A tryptophan just ahead of the two active-site cysteines is the landmark of this site on thioredoxin, the target. Around it lie loops and short stretches of helix, and the binder facing them is a nanobody. All structures and outcomes here are computed, not measured, and reflect how a structure prediction model rates each mutant's interface.

Target: MLVHPVKDETFREEVLNHNLPVLVDFWAPWCGPCRMVSSIVDQVAEEYAASIKVVKVNTDENPSTASEYGIRSIPTLMIFKDGQRVDTVIGAVPRTTLSNTLSKYIK

Starting nanobody: QLQLVESGGGLVQAGGSMRLSCAASGSIINYVMGWHRQAPGKQRELVAAILGDDTLYDDSVKGRFTISRDNTKNTVYLQMNSLKVEDTAVYYCARGDPTGAKPPYWGQGTQVTVSS

Numbering is sequential along each chain, not by an antibody scheme. Residues are the binder's unless assigned to the target, and the template is the best design so far.

## Mutant 1

Problem: What does P98M, a flexible side chain replacing a CDR3 proline, do?

Solution: It ranks about level with the template, which stays. Met98 keeps the backbone hydrogen bond to target Ala92 but loses proline's packing there. A new contact between Thr99 and target Ser73 may compensate.

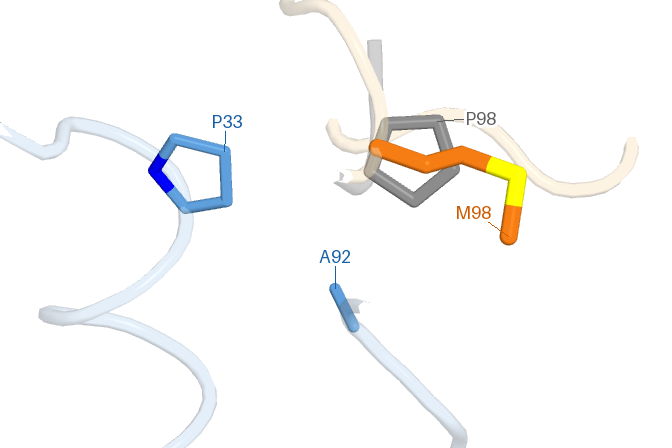
P98M beside target Pro33 and Ala92, with the old side chain gray, the new one orange and target residues blue. Each close-up shows one of several predicted models, with close polar atoms joined by dashes; some don't hold up in repeat predictions, and the text doesn't count them.

## Mutant 2

Problem: How does G100I, adding a branched hydrophobic side chain to CDR3, fare?

Solution: Predicted binding is essentially unchanged, and the edit is dropped. Glycine only grazes target Pro33 and Ile74. Isoleucine packs against both, reaches target Trp30 and Cys31, and forms a backbone hydrogen bond with target Ile74. The contacts do not explain why this earns nothing.

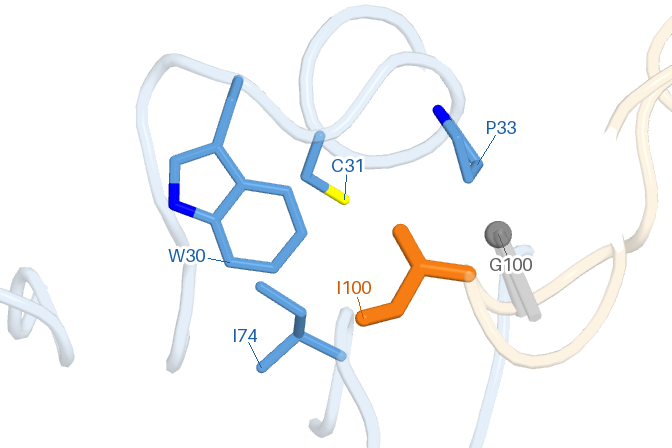
G100I with target Trp30, Cys31, Pro33 and Ile74.

## Mutant 3

Problem: What if D54L+T55A makes CDR2 less polar?

Solution: The mutant ranks lower and cannot be placed reliably. In the template, Asp54 lies against target Ile40 and Arg95 and hydrogen-bonds to the latter's backbone, while Thr55 merely brushes the target. Leucine's side chain cannot make that bond, a plausible but unisolated cause.

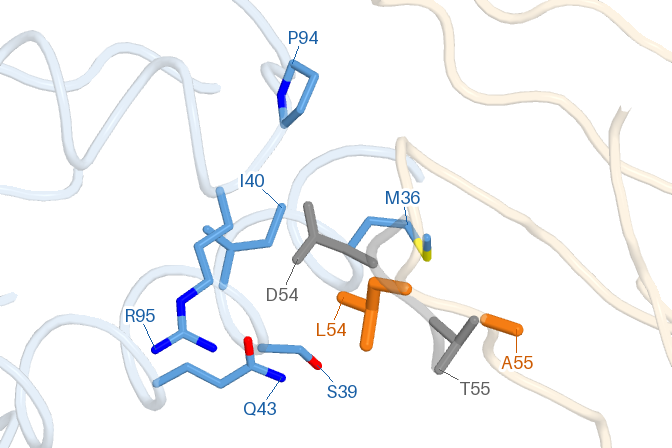
D54L+T55A near target Met36, Ser39, Ile40 and Arg95.

## Mutant 4

Problem: How do two aromatic edits in CDR2, D54F+L56W, compare?

Solution: They are expected to hurt, and the pose becomes uncertain. Phenylalanine removes Asp54's polar group, and tryptophan may be too large where Leu56 meets target Arg35 and Met36. Either could be responsible.

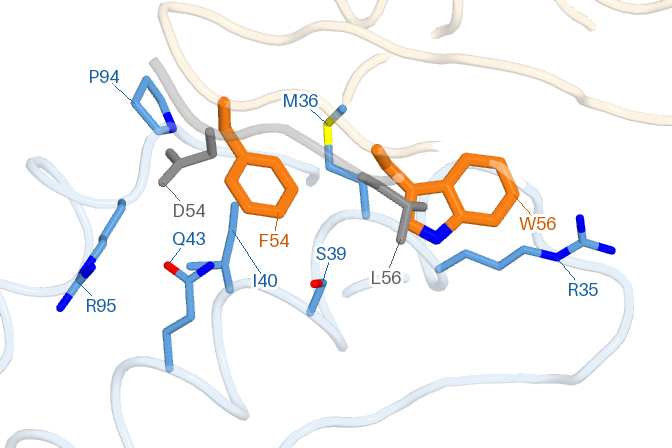
D54F+L56W near target Arg35, Met36, Ile40 and Arg95.

## Mutant 5

Problem: What follows from Y31D+T99N, in CDR1 and CDR3?

Solution: This is a poorer predicted binder, with no dependable pose. The template's Tyr31 makes no consistent contact, and Thr99 only skims the target around Ile74 and Gly91, so the contacts offer little explanation.

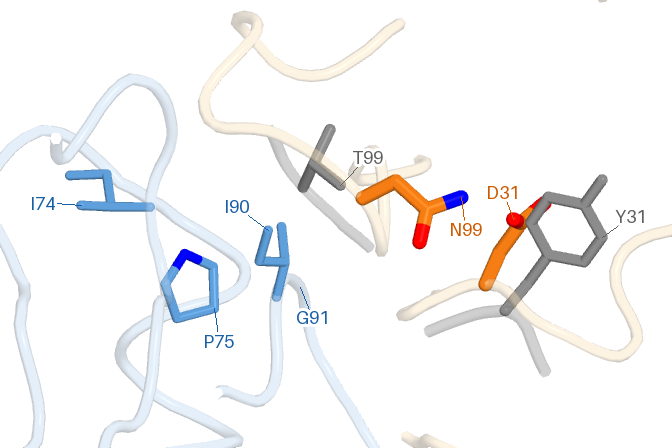
Y31D+T99N with target Ile74, Pro75, Ile90 and Gly91.

## Mutant 6

Problem: What is the effect of I50L, which moves a side-chain branch in CDR2?

Solution: The ranking hardly moves, and the template stands. Both isomers only graze target Met36, so the swap probably matters little to the interface.

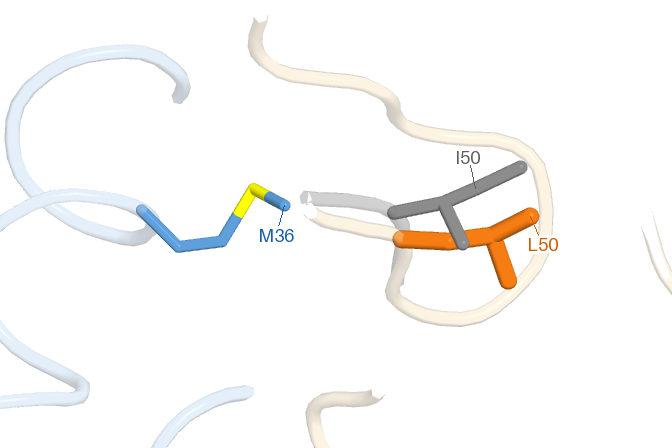
I50L beside target Met36.

## Mutant 7

Problem: Where does I50V+T99Y, smaller in CDR2 and larger in CDR3, rank?

Solution: It roughly ties, so neither edit is kept. Val50 still just brushes target Met36. Tyr99 packs against target Ile90 and Gly91 and makes a backbone hydrogen bond with target Ile74, but Pro98 loses its packing on target Ala92, perhaps an even trade.

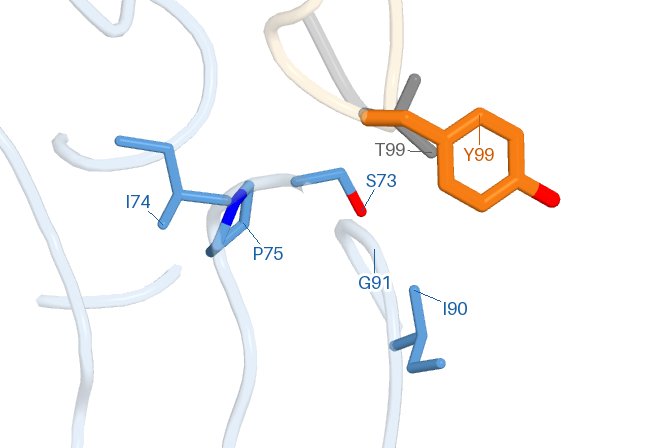
T99Y with target Ile74, Ile90 and Gly91.

## Mutant 8

Problem: What does G100A, one added methyl group in CDR3, do?

Solution: It ranks far higher and becomes the template. Where glycine scarcely makes contact, Ala100 packs against target Trp30 and Cys31 and forms a backbone hydrogen bond with target Ile74. Thr99 gains target Ser73, while Pro98 loses packing on target Ala92. Isoleucine at 100 makes the same bond without benefit, so alanine may steady the loop without the cost of fitting extra bulk.

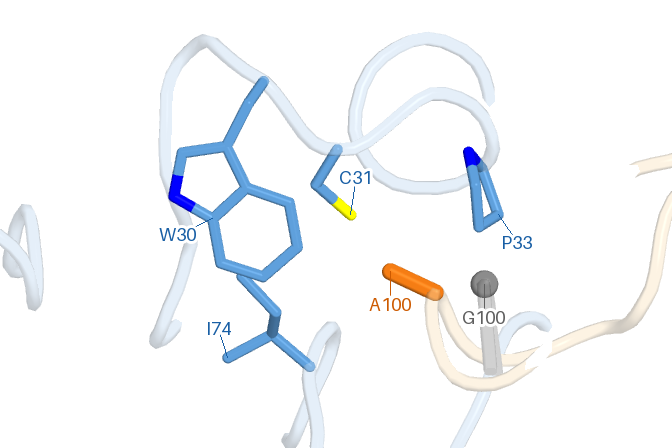
G100A with target Trp30, Cys31, Pro33 and Ile74.

## Mutant 9

Problem: With Ala100 in place, how does D54V+T99Y fare?

Solution: It is expected to be a much weaker binder, and its placement is unreliable. Valine cannot supply Asp54's bond to the target Arg95 backbone. Tyr99 is tolerated in mutant 7, which points toward valine, although tyrosine might fit differently beside Ala100.

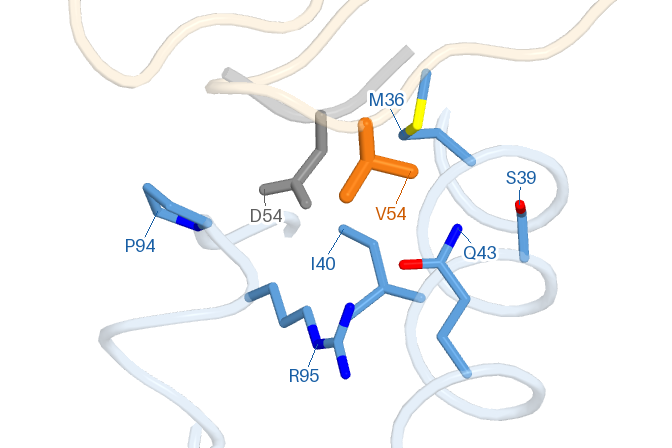
D54V near target Ile40, Pro94 and Arg95.

## Mutant 10

Problem: What comes of K102R, exchanging positive side chains in CDR3?

Solution: The edit is predicted to be neutral and is not kept. Neither residue has a lasting contact with the target.

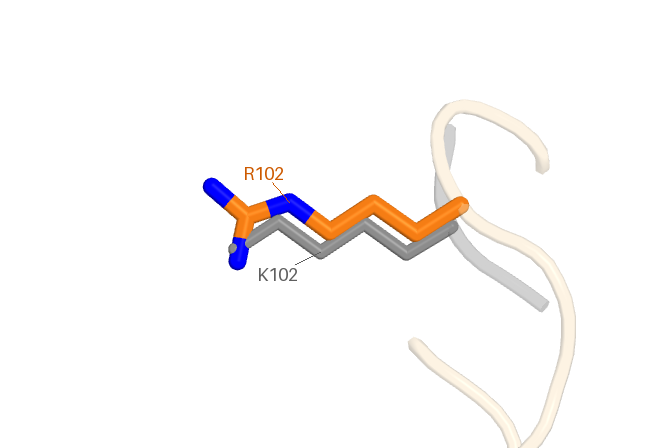
K102R, with no target residue close enough to draw.

## Mutant 11

Problem: What if P98A+T99S trims two CDR3 neighbours?

Solution: The pair ranks lower. Ala98 retains the backbone bond and adds packing on target Gly91 and Ala92, but Ser99 loosens threonine's contact with target Ser73. That loss, or a floppier loop without proline, may outweigh the gain.

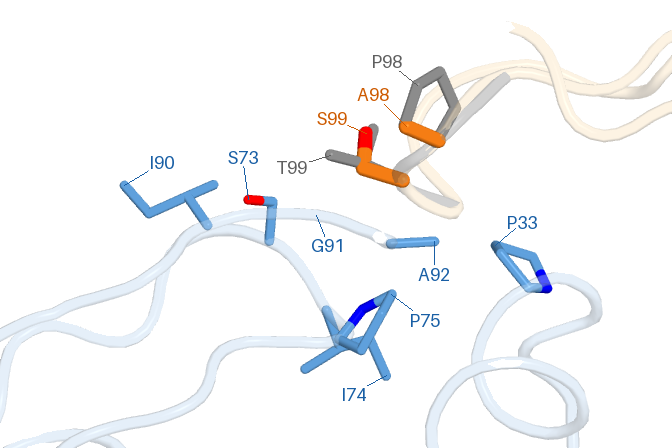
P98A+T99S with target Ser73, Gly91 and Ala92.

## Mutant 12

Problem: How does I50F+T99P, putting rings into CDR2 and CDR3, compare?

Solution: It is a far poorer predicted binder, lacking a trustworthy pose. Phenylalanine may crowd the space near target Met36, or proline may distort the loop where Thr99 meets target Ser73.

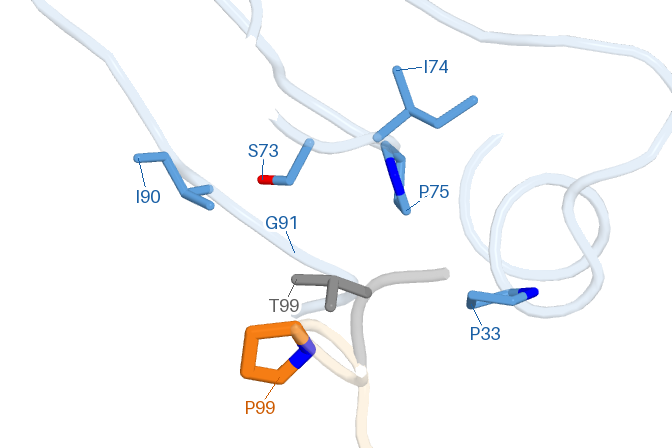
T99P laid onto the earlier design's pose, near target Ser73, Ile74 and Gly91.

## Mutant 13

Problem: What do phenylalanines in CDR1 and CDR3, V32F+P98F, do?

Solution: They are expected to hurt badly, and no clear pose emerges. In the template, Val32 grazes target Ala92 and Pro98 bonds to its backbone. Two large rings may overfill that space.

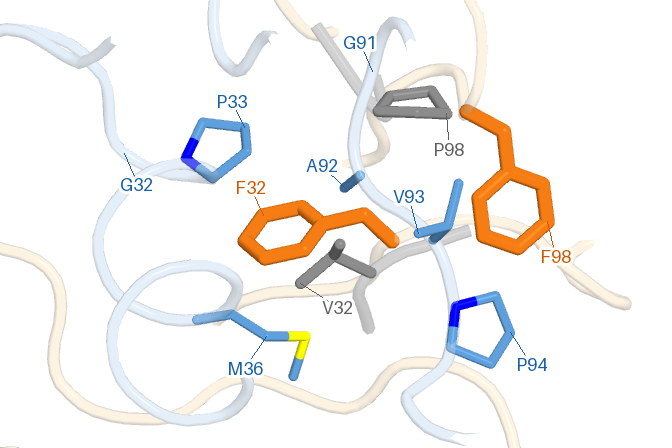
V32F+P98F near target Pro33, Met36 and Ala92.

## Mutant 14

Problem: What happens when G52D+G96Y replaces glycines in CDR2 and CDR3?

Solution: The mutant is a far better predicted binder and becomes the template. Neither glycine has a steady contact, whereas Asp52 rests on target Pro94 and Tyr96 covers target Gly32 and Pro33. Aromatic rings often suit such flat glycine and proline surfaces, but neither edit is tested alone. Val32 also gains target Met36. Ala100 shifts from target Trp30 to Pro33 and loses its bond to target Ile74, so that bond appears dispensable.

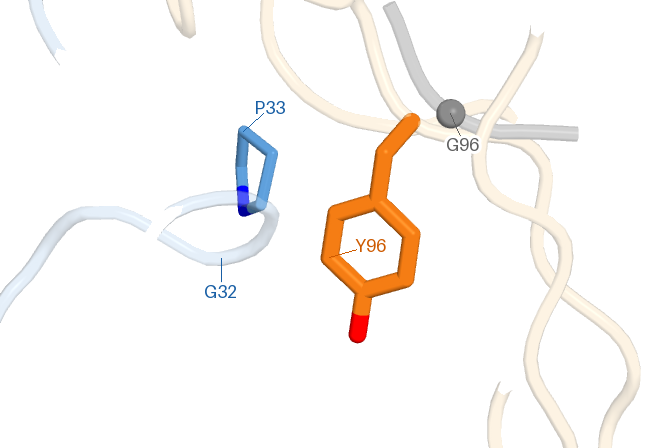
G96Y with target Gly32 and Pro33.

## Mutant 15

Problem: Where does A49W+T99F, adding aromatics to CDR2 and CDR3, rank?

Solution: It ranks lower. Ala49 only brushes target Met36, while Trp49 presses on target Gly32, Arg35 and Met36. Phe99 firms up contact with target Ile90 and Gly91. However, framework Leu46 loses target Arg35, suggesting that the added bulk displaces existing packing.

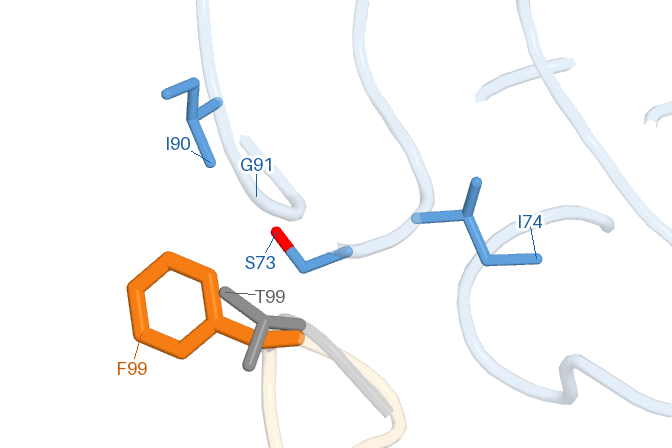
T99F with target Ser73, Ile74, Ile90 and Gly91.

## Mutant 16

Problem: What results from L56F+P98E, a ring in CDR2 and a charge in CDR3?

Solution: A much weaker binder is expected. Phe56 meets target Ser39 instead of leucine's partners, target Arg35 and Met36. Glu98 keeps the backbone bond but puts a charge near nonpolar target Ala92. Either may be costly, and Ala100 regaining target Trp30 and Ile74 does not rescue the mutant.

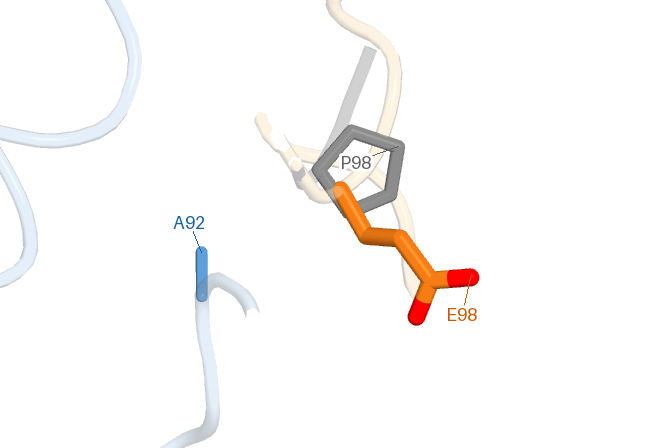
P98E beside target Ala92.

## Mutant 17

Problem: How does V32I+D54Y, enlarging side chains in CDR1 and CDR2, fare?

Solution: It ranks lower, and the template stays. Ile32 adds target Pro33 and Ala92 to valine's contact with target Met36. Tyr54 lies along the target helix and hydrogen-bonds to its Ser39 and Gln43, but gives up target Arg95. The new bonds may be a poor substitute for aspartate's, though isoleucine could also contribute.

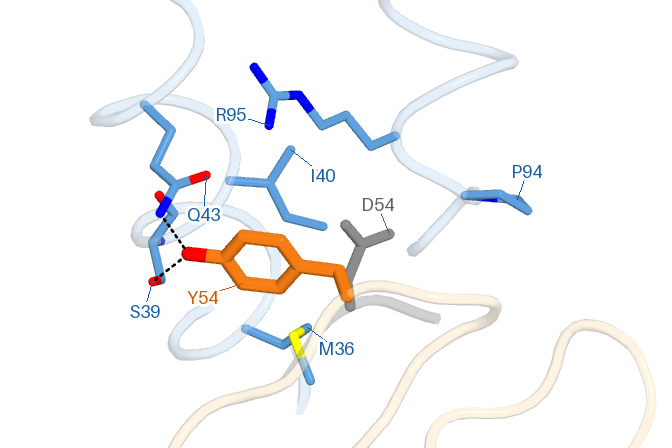
D54Y with target Ser39, Ile40, Gln43 and Arg95.

## What this target wants

The best design is mutant 14, carrying G52D+G96Y+A100's parent edit G100A. It ranks far higher than the start, and its interface is predicted with confidence.

Final nanobody: QLQLVESGGGLVQAGGSMRLSCAASGSIINYVMGWHRQAPGKQRELVAAILDDDTLYDDSVKGRFTISRDNTKNTVYLQMNSLKVEDTAVYYCARYDPTAAKPPYWGQGTQVTVSS

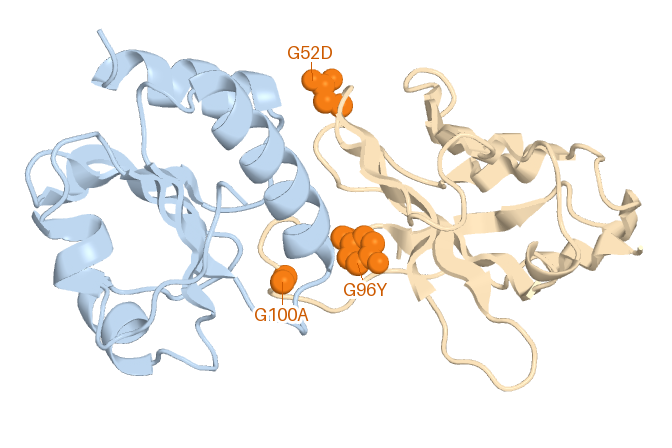
The final complex, with the target pale blue, the binder pale orange and side chains that differ from the start as orange spheres.

The predictions favor medium-sized aliphatic side chains around target Met36 and Arg35, supplied by Val32, Leu46, Leu51 and Leu56. Leu51, never edited, also spans target Ala92 to Pro94. At position 54 they favor aspartate, bonded to the target Arg95 backbone: every mutant replacing it ranks lower, although each carries a second edit.

Near the active site, the favored CDR3 has Pro98 bonded to the target Ala92 backbone and a small alanine at 100 against target Cys31 and Pro33. Tyr96 and Asp52, favored as a pair, cover target Pro33 and Pro94 respectively. All the retained edits replace glycines that make little or no contact, but size matters, as isoleucine at 100 shows.

The predictions disfavor combinations that put hydrophobic residues at 54, aromatics at 32, 49, 50 or 56, a charge at 98 or proline at 99. Extra contacts alone are a poor guide to predicted binding, especially when they displace existing ones.